The binder, a nanobody, covers a mostly helical surface of a VOC family protein from Streptomyces, where leucines, alanines and valines lie beside a polar loop and several arginines. All structures and binding changes described here are computational predictions, not experimental observations.

Target sequence: MSWKKTADWYACCLADPAAAHAAWREHGVAVLPLGARFEAVRIPDALAHAAVESSADRAVDLALTLALEGPVIRDARGRNRYALVEPGTGEDWQPRSAVECLGDGTHLGVPDIGRDRVGPGRALYWASTPGPGAYFCRVAAVRLLVRVGRARLAEGAAR

Starting nanobody sequence: QVQLQESGGGLVQAGGSLRLSCAASGNVRSIDLIGWYRQAPGKEREFVAGIDAAGINYADSVKGRFTISRDNAKNTVYLQMNSLKPEDTAVYYCAAFVARELRWYWGQGTQVTVSS

Residues are numbered sequentially along each chain, not by an antibody scheme. Each variant is built on and compared with the template, meaning the best design so far. Mutations are always in the binder.

## Variant 1: L33I

In the L33I variant, the binder's predicted hold on the target is much weaker. Leu33, in CDR1, packs against the target's helical Leu62 and Leu66, whereas the variant yields no reliable model of the complex. Isoleucine is just as hydrophobic but branches nearer the backbone, so shape probably matters here.

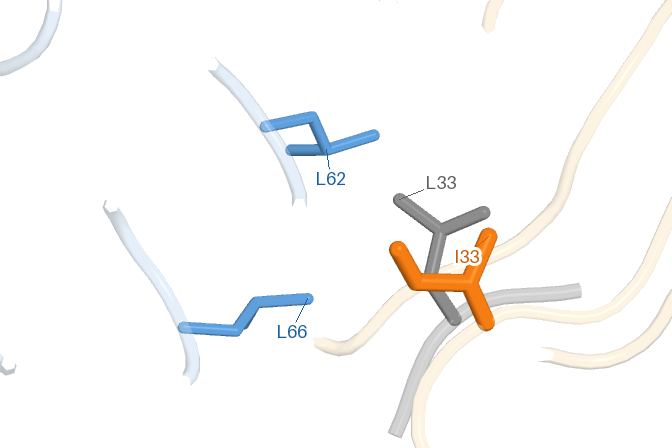
L33I beside target Leu62 and Leu66, with the old side chain in gray, the new one in orange and target residues in blue. Only one of the repeated predictions is pictured each time, with dashes for its possible hydrogen bonds; some don't hold up in repeat predictions, and the text doesn't count them.

## Variant 2: F97I

F97I is predicted to make the binder bind far worse. Phe97, in CDR3, rests on target Ala63 and Leu66, and with isoleucine the binder's placement becomes uncertain. A small alanine leaves room on a helix for a broad ring, which a shorter, branched side chain may not fill.

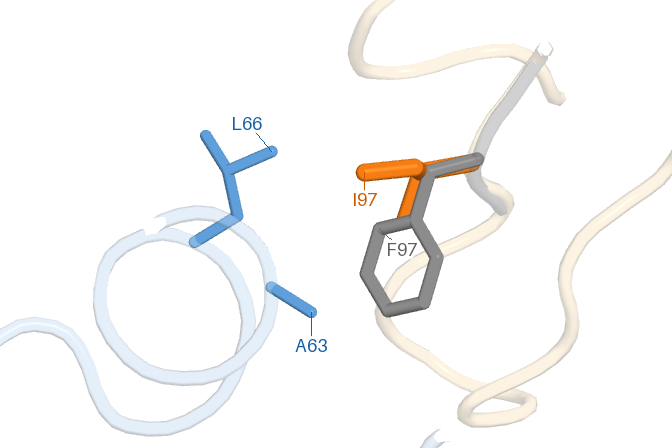
F97I with target Ala63 and Leu66.

## Variant 3: F97Y

The binder bearing F97Y is expected to engage the target less tightly than the template does. No dependable pose emerges, although the penalty is smaller than with isoleucine. Tyrosine keeps the ring that covers target Ala63 and Leu66, but its hydroxyl may fit poorly in such nonpolar surroundings.

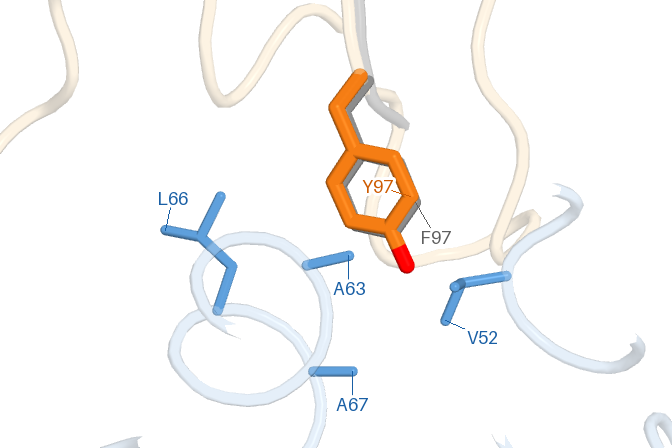
F97Y with target Val52, Ala63, Leu66 and Ala67.

## Variant 4: D52S/F97S

The computed outcome for D52S/F97S, relative to the template, is a large loss. Asp52 in CDR2 and Phe97 both lie against target Leu66, and the double mutant cannot be placed with confidence. Removing the ring is a plausible cause, but the two mutations cannot be separated.

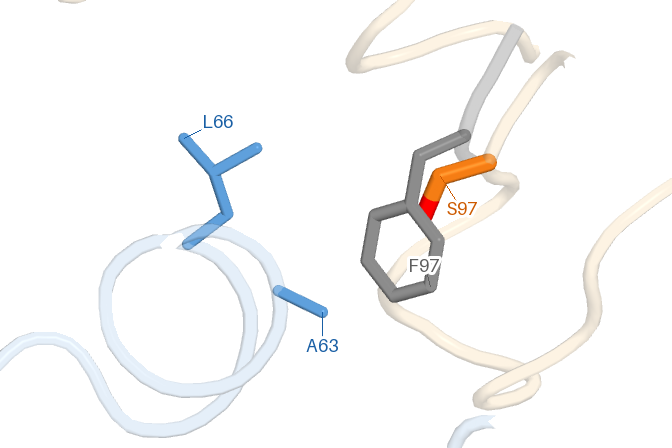
F97S with target Ala63 and Leu66.

## Variant 5: D32E

With D32E, the modelled hold on the target is weaker. Asp32, in CDR1, packs against target Leu66, while the glutamate variant has no well-defined pose. The charge is unchanged, which suggests that the extra length or flexibility is unwelcome.

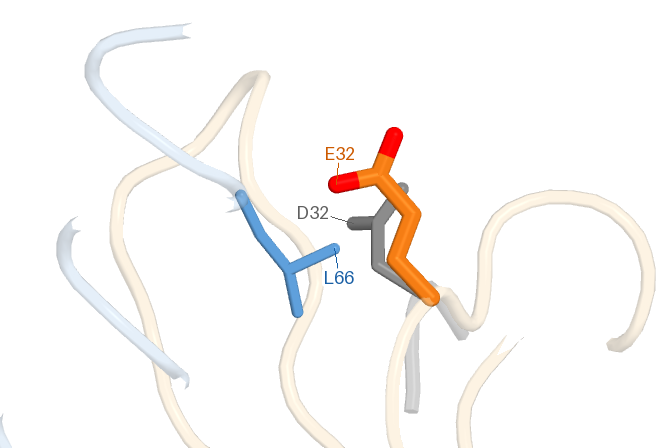
D32E with target Leu66.

## Variant 6: R100F/L102N

R100F/L102N makes the binder's predicted binding much worse, and the complex is not modelled reliably. In the template's CDR3, Arg100 only grazes target Leu144, whereas Leu102 packs against target Leu145 and Val148 and forms a backbone hydrogen bond to Arg152. A polar asparagine seems ill suited to that hydrophobic patch, though the phenylalanine may also contribute.

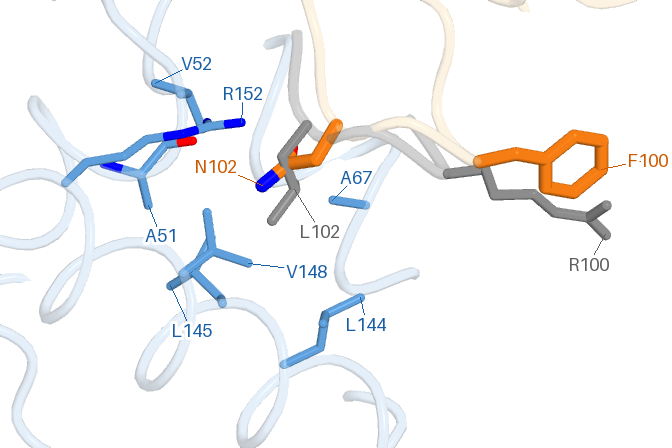
R100F/L102N laid onto the template's pose, with target residues including Leu144, Leu145, Val148 and Arg152.

## Variant 7: D32V

The binder bearing D32V is predicted to engage the target far less tightly than the template does. Valine might seem a natural partner for target Leu66, yet no trustworthy pose results. Since glutamate also fares poorly, aspartate's short, polar side chain may help shape CDR1, a role its one target contact does not reveal.

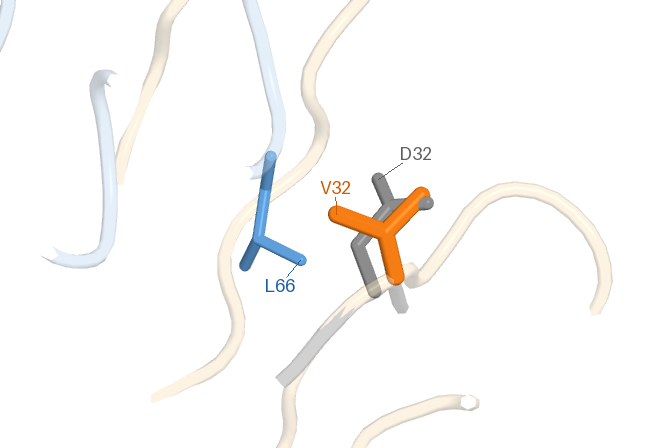
D32V with target Leu66.

## Variant 8: R100I

The predicted outcome for R100I is essentially a wash, and the mutation is not kept. Arg100's marginal touch on target Leu144 gives way to an isoleucine with no persistent target contact. The position appears peripheral, which points toward L102N as the likelier problem in variant 6 without proving it.

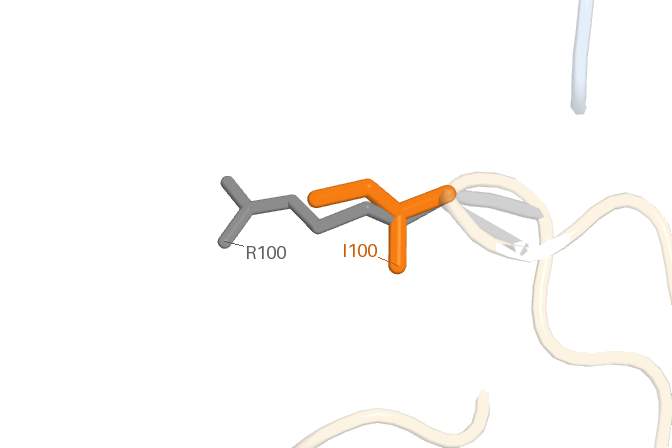
R100I, with no target residue close enough to be drawn.

## Variant 9: R103M

In the R103M variant, the computed hold on the target is much weaker. Arg103, in CDR3, forms a salt bridge with Glu53 in the target's loop while lying near the like-charged target Arg152. Neutral methionine can neither pair with one nor repel the other, and the pose becomes uncertain. The salt bridge apparently outweighs the repulsion.

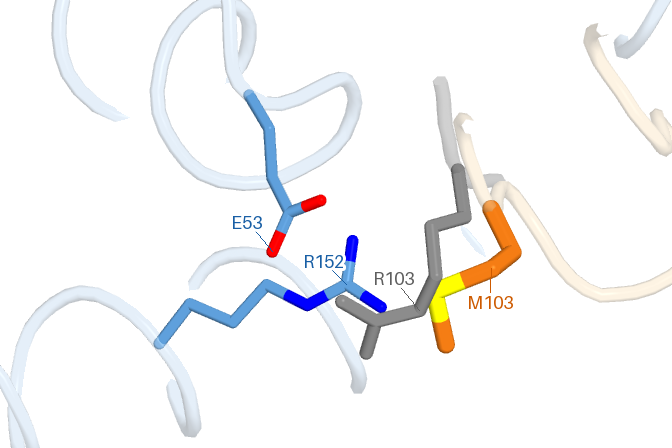
R103M with target Glu53 and Arg152.

## Variant 10: A99S/R103N

A99S/R103N is expected to make the binder bind far worse, and it gives no reliable pose. Serine adds a hydroxyl where CDR3's Ala99 packs on target Leu66, and asparagine removes the charge that pairs with target Glu53. Given R103M, losing the arginine could suffice, so the effect of A99S remains unknown.

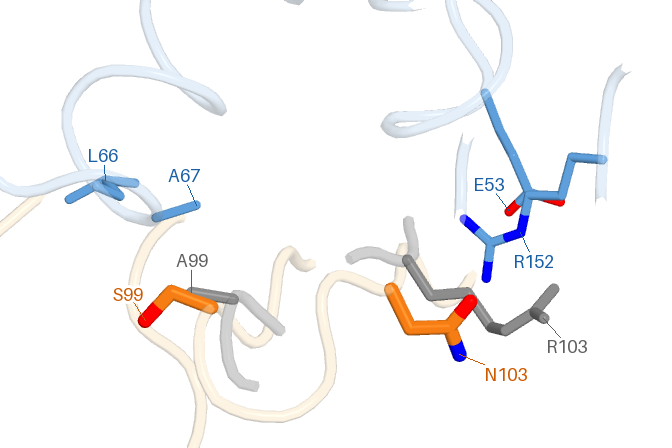
A99S/R103N with target Glu53, Leu66, Ala67 and Arg152.

## Variant 11: L102Q

The binder bearing L102Q engages the target, by prediction, much less tightly than the template does, and its position is left unresolved. Here Leu102 is changed alone. Glutamine could in principle keep the backbone hydrogen bond to target Arg152, so the likelier cost is a polar amide against target Leu145 and Val148.

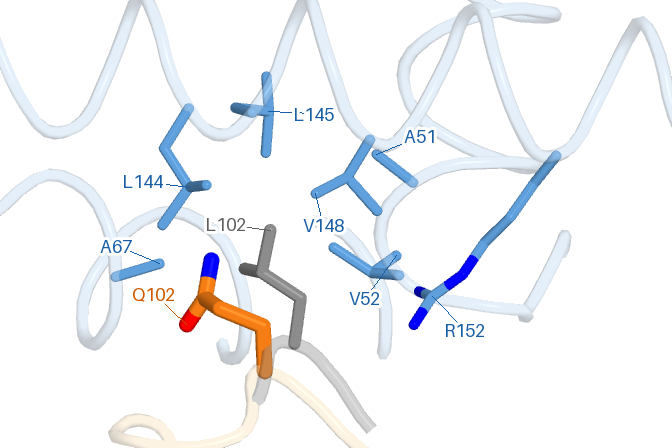
L102Q laid onto the template's pose, with target residues including Leu145, Val148 and Arg152.

## Variant 12: D52T

The modelled outcome for D52T is a large gain, and this variant becomes the template. Threonine packs against target Leu66, as aspartate did, so the contacts alone do not explain the improvement. Replacing a carboxylate with a neutral, methyl-bearing side chain may make it less costly to sit beside the leucine.

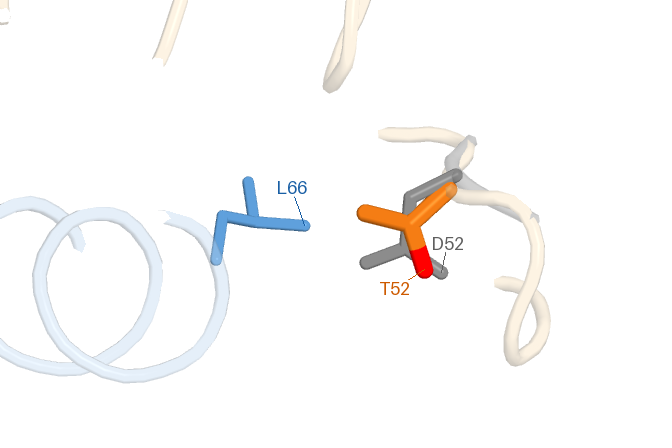
D52T with target Leu66.

## Variant 13: Y58D/F97L

With Y58D/F97L added to the D52T template, the predicted hold on the target is much weaker. The binder's Tyr58, in CDR2, makes a backbone hydrogen bond to the target's Arg58, but aspartate scarcely reaches that residue despite its opposite charge. Leu97 keeps the contact with target Ala63 and loses the one with Leu66. Either mutation, or both, could be responsible.

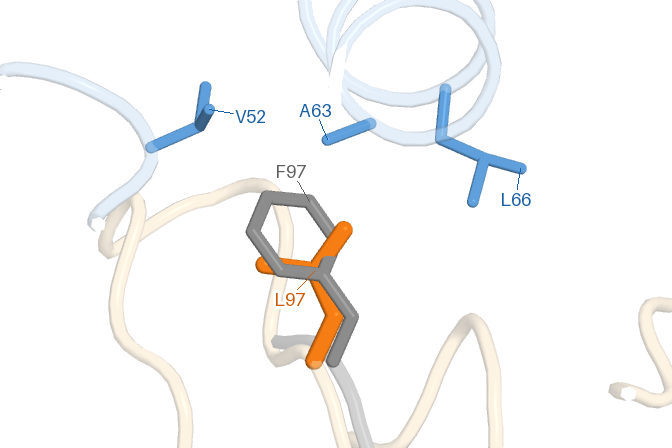
F97L with target Val52, Ala63 and Leu66.

## Variant 14: L102Q

L102Q, now on the D52T template, is again predicted to make binding far worse. Leu102 here packs against target Leu144 as well as Leu145 and Val148, and retains its backbone hydrogen bond to Arg152. Glutamine once more gives no credible pose, so Thr52 does not appear to relieve the need for a hydrophobic residue here.

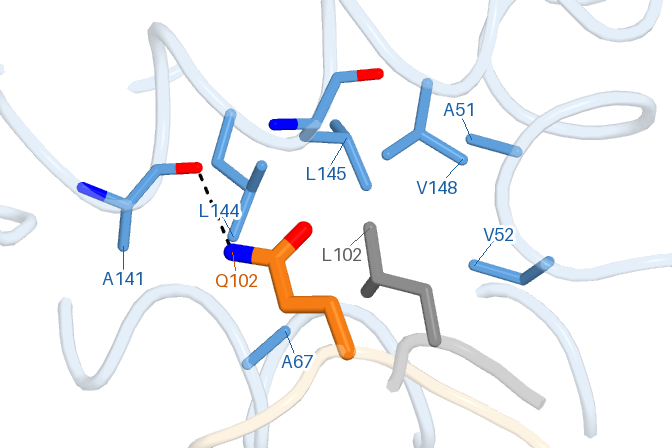
L102Q with target residues including Leu144, Leu145 and Val148.

## Variant 15: I56P/N57D

The binder bearing I56P/N57D is expected to engage the target more tightly than the template does, and both CDR2 mutations are carried forward with D52T. Asp57 keeps the asparagine's packing on target Leu62 and adds a salt bridge to target Arg58. Neither Ile56 nor Pro56 contacts the target consistently, though proline may stiffen the loop. The salt bridge is an attractive explanation, but neither mutation is tested alone.

The interface also shifts elsewhere. The binder's framework Tyr37 gains a hydrogen bond to target Ser54, Phe97 gains packing on target Val52, and both Thr52 and Phe97 lose their packing on target Leu66.

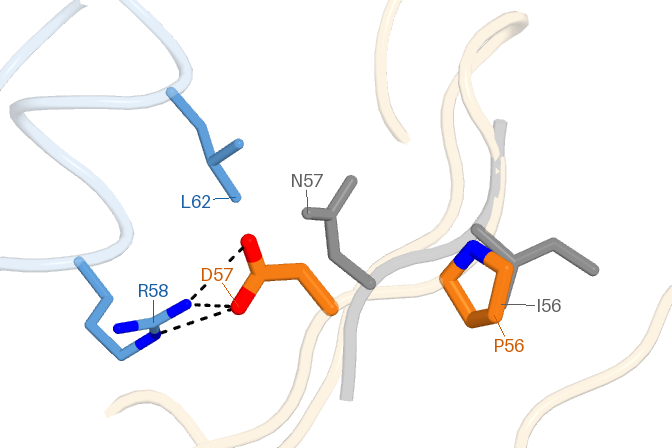
I56P/N57D with target Arg58 and Leu62.

## Variant 16: T52S/W104F

The computed outcome for T52S/W104F, against the updated template, is a large loss. Threonine and serine at position 52 both merely brush target Leu66. Trp104, in CDR3, donates a hydrogen bond to the backbone of target Val52, forms a backbone hydrogen bond with Glu53, and packs on Glu53 and Ala59. Phenylalanine, smaller and lacking the indole NH, only packs on target Ser54.

The binder also loses Tyr37's bond to target Ser54 and framework Phe47's packing on target Ala59, while its Glu101 gains a backbone hydrogen bond to target Arg152. The contact changes implicate W104F, although a contribution from T52S cannot be excluded.

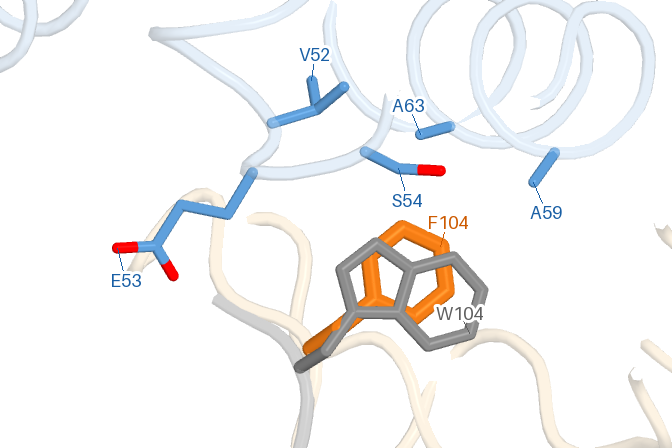
W104F with target Val52, Glu53, Ser54, Ala59 and Ala63.

## The final design

The best design overall is variant 15, carrying D52T/I56P/N57D. Its interface is modelled with confidence, and it is predicted to bind far better than the starting nanobody.

Final sequence: QVQLQESGGGLVQAGGSLRLSCAASGNVRSIDLIGWYRQAPGKEREFVAGITAAGPDYADSVKGRFTISRDNAKNTVYLQMNSLKPEDTAVYYCAAFVARELRWYWGQGTQVTVSS

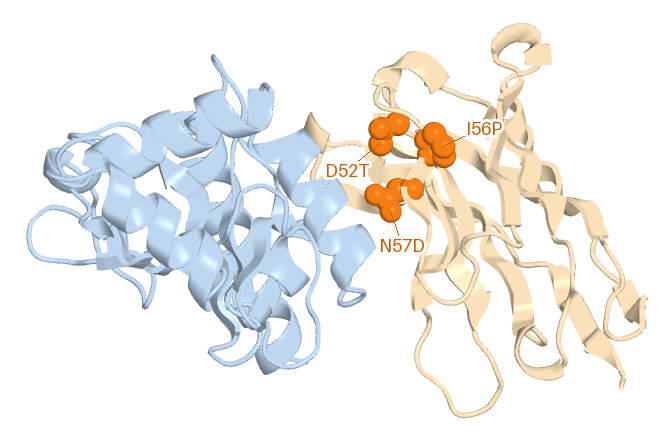
The whole final complex, with the target in pale blue, the binder in pale orange and side chains that differ from the start as orange spheres.

## What the target wants

The predictions favor closely fitted hydrophobic side chains on the target's helices: binder Leu33 on Leu62 and Leu66, Phe97 on Val52 and Ala63, and Leu102 on Leu145 and Val148. The binder's Tyr37, Phe47 and Ala99 add to this packing, though none is varied alone.

Around this core, the predictions favor Arg103 opposite target Glu53, a short aspartate at binder position 32, and neutral threonine over aspartate at position 52. With evidence only from paired mutations, they also support Asp57 facing target Arg58, accompanied by Pro56, and Trp104 hydrogen-bonded to the target's backbone.

The changes to avoid are polar amides at position 102, loss of the positive charge at 103, and seemingly conservative swaps such as L33I, F97Y and D32E. Position 100 tolerates isoleucine, but with no predicted benefit.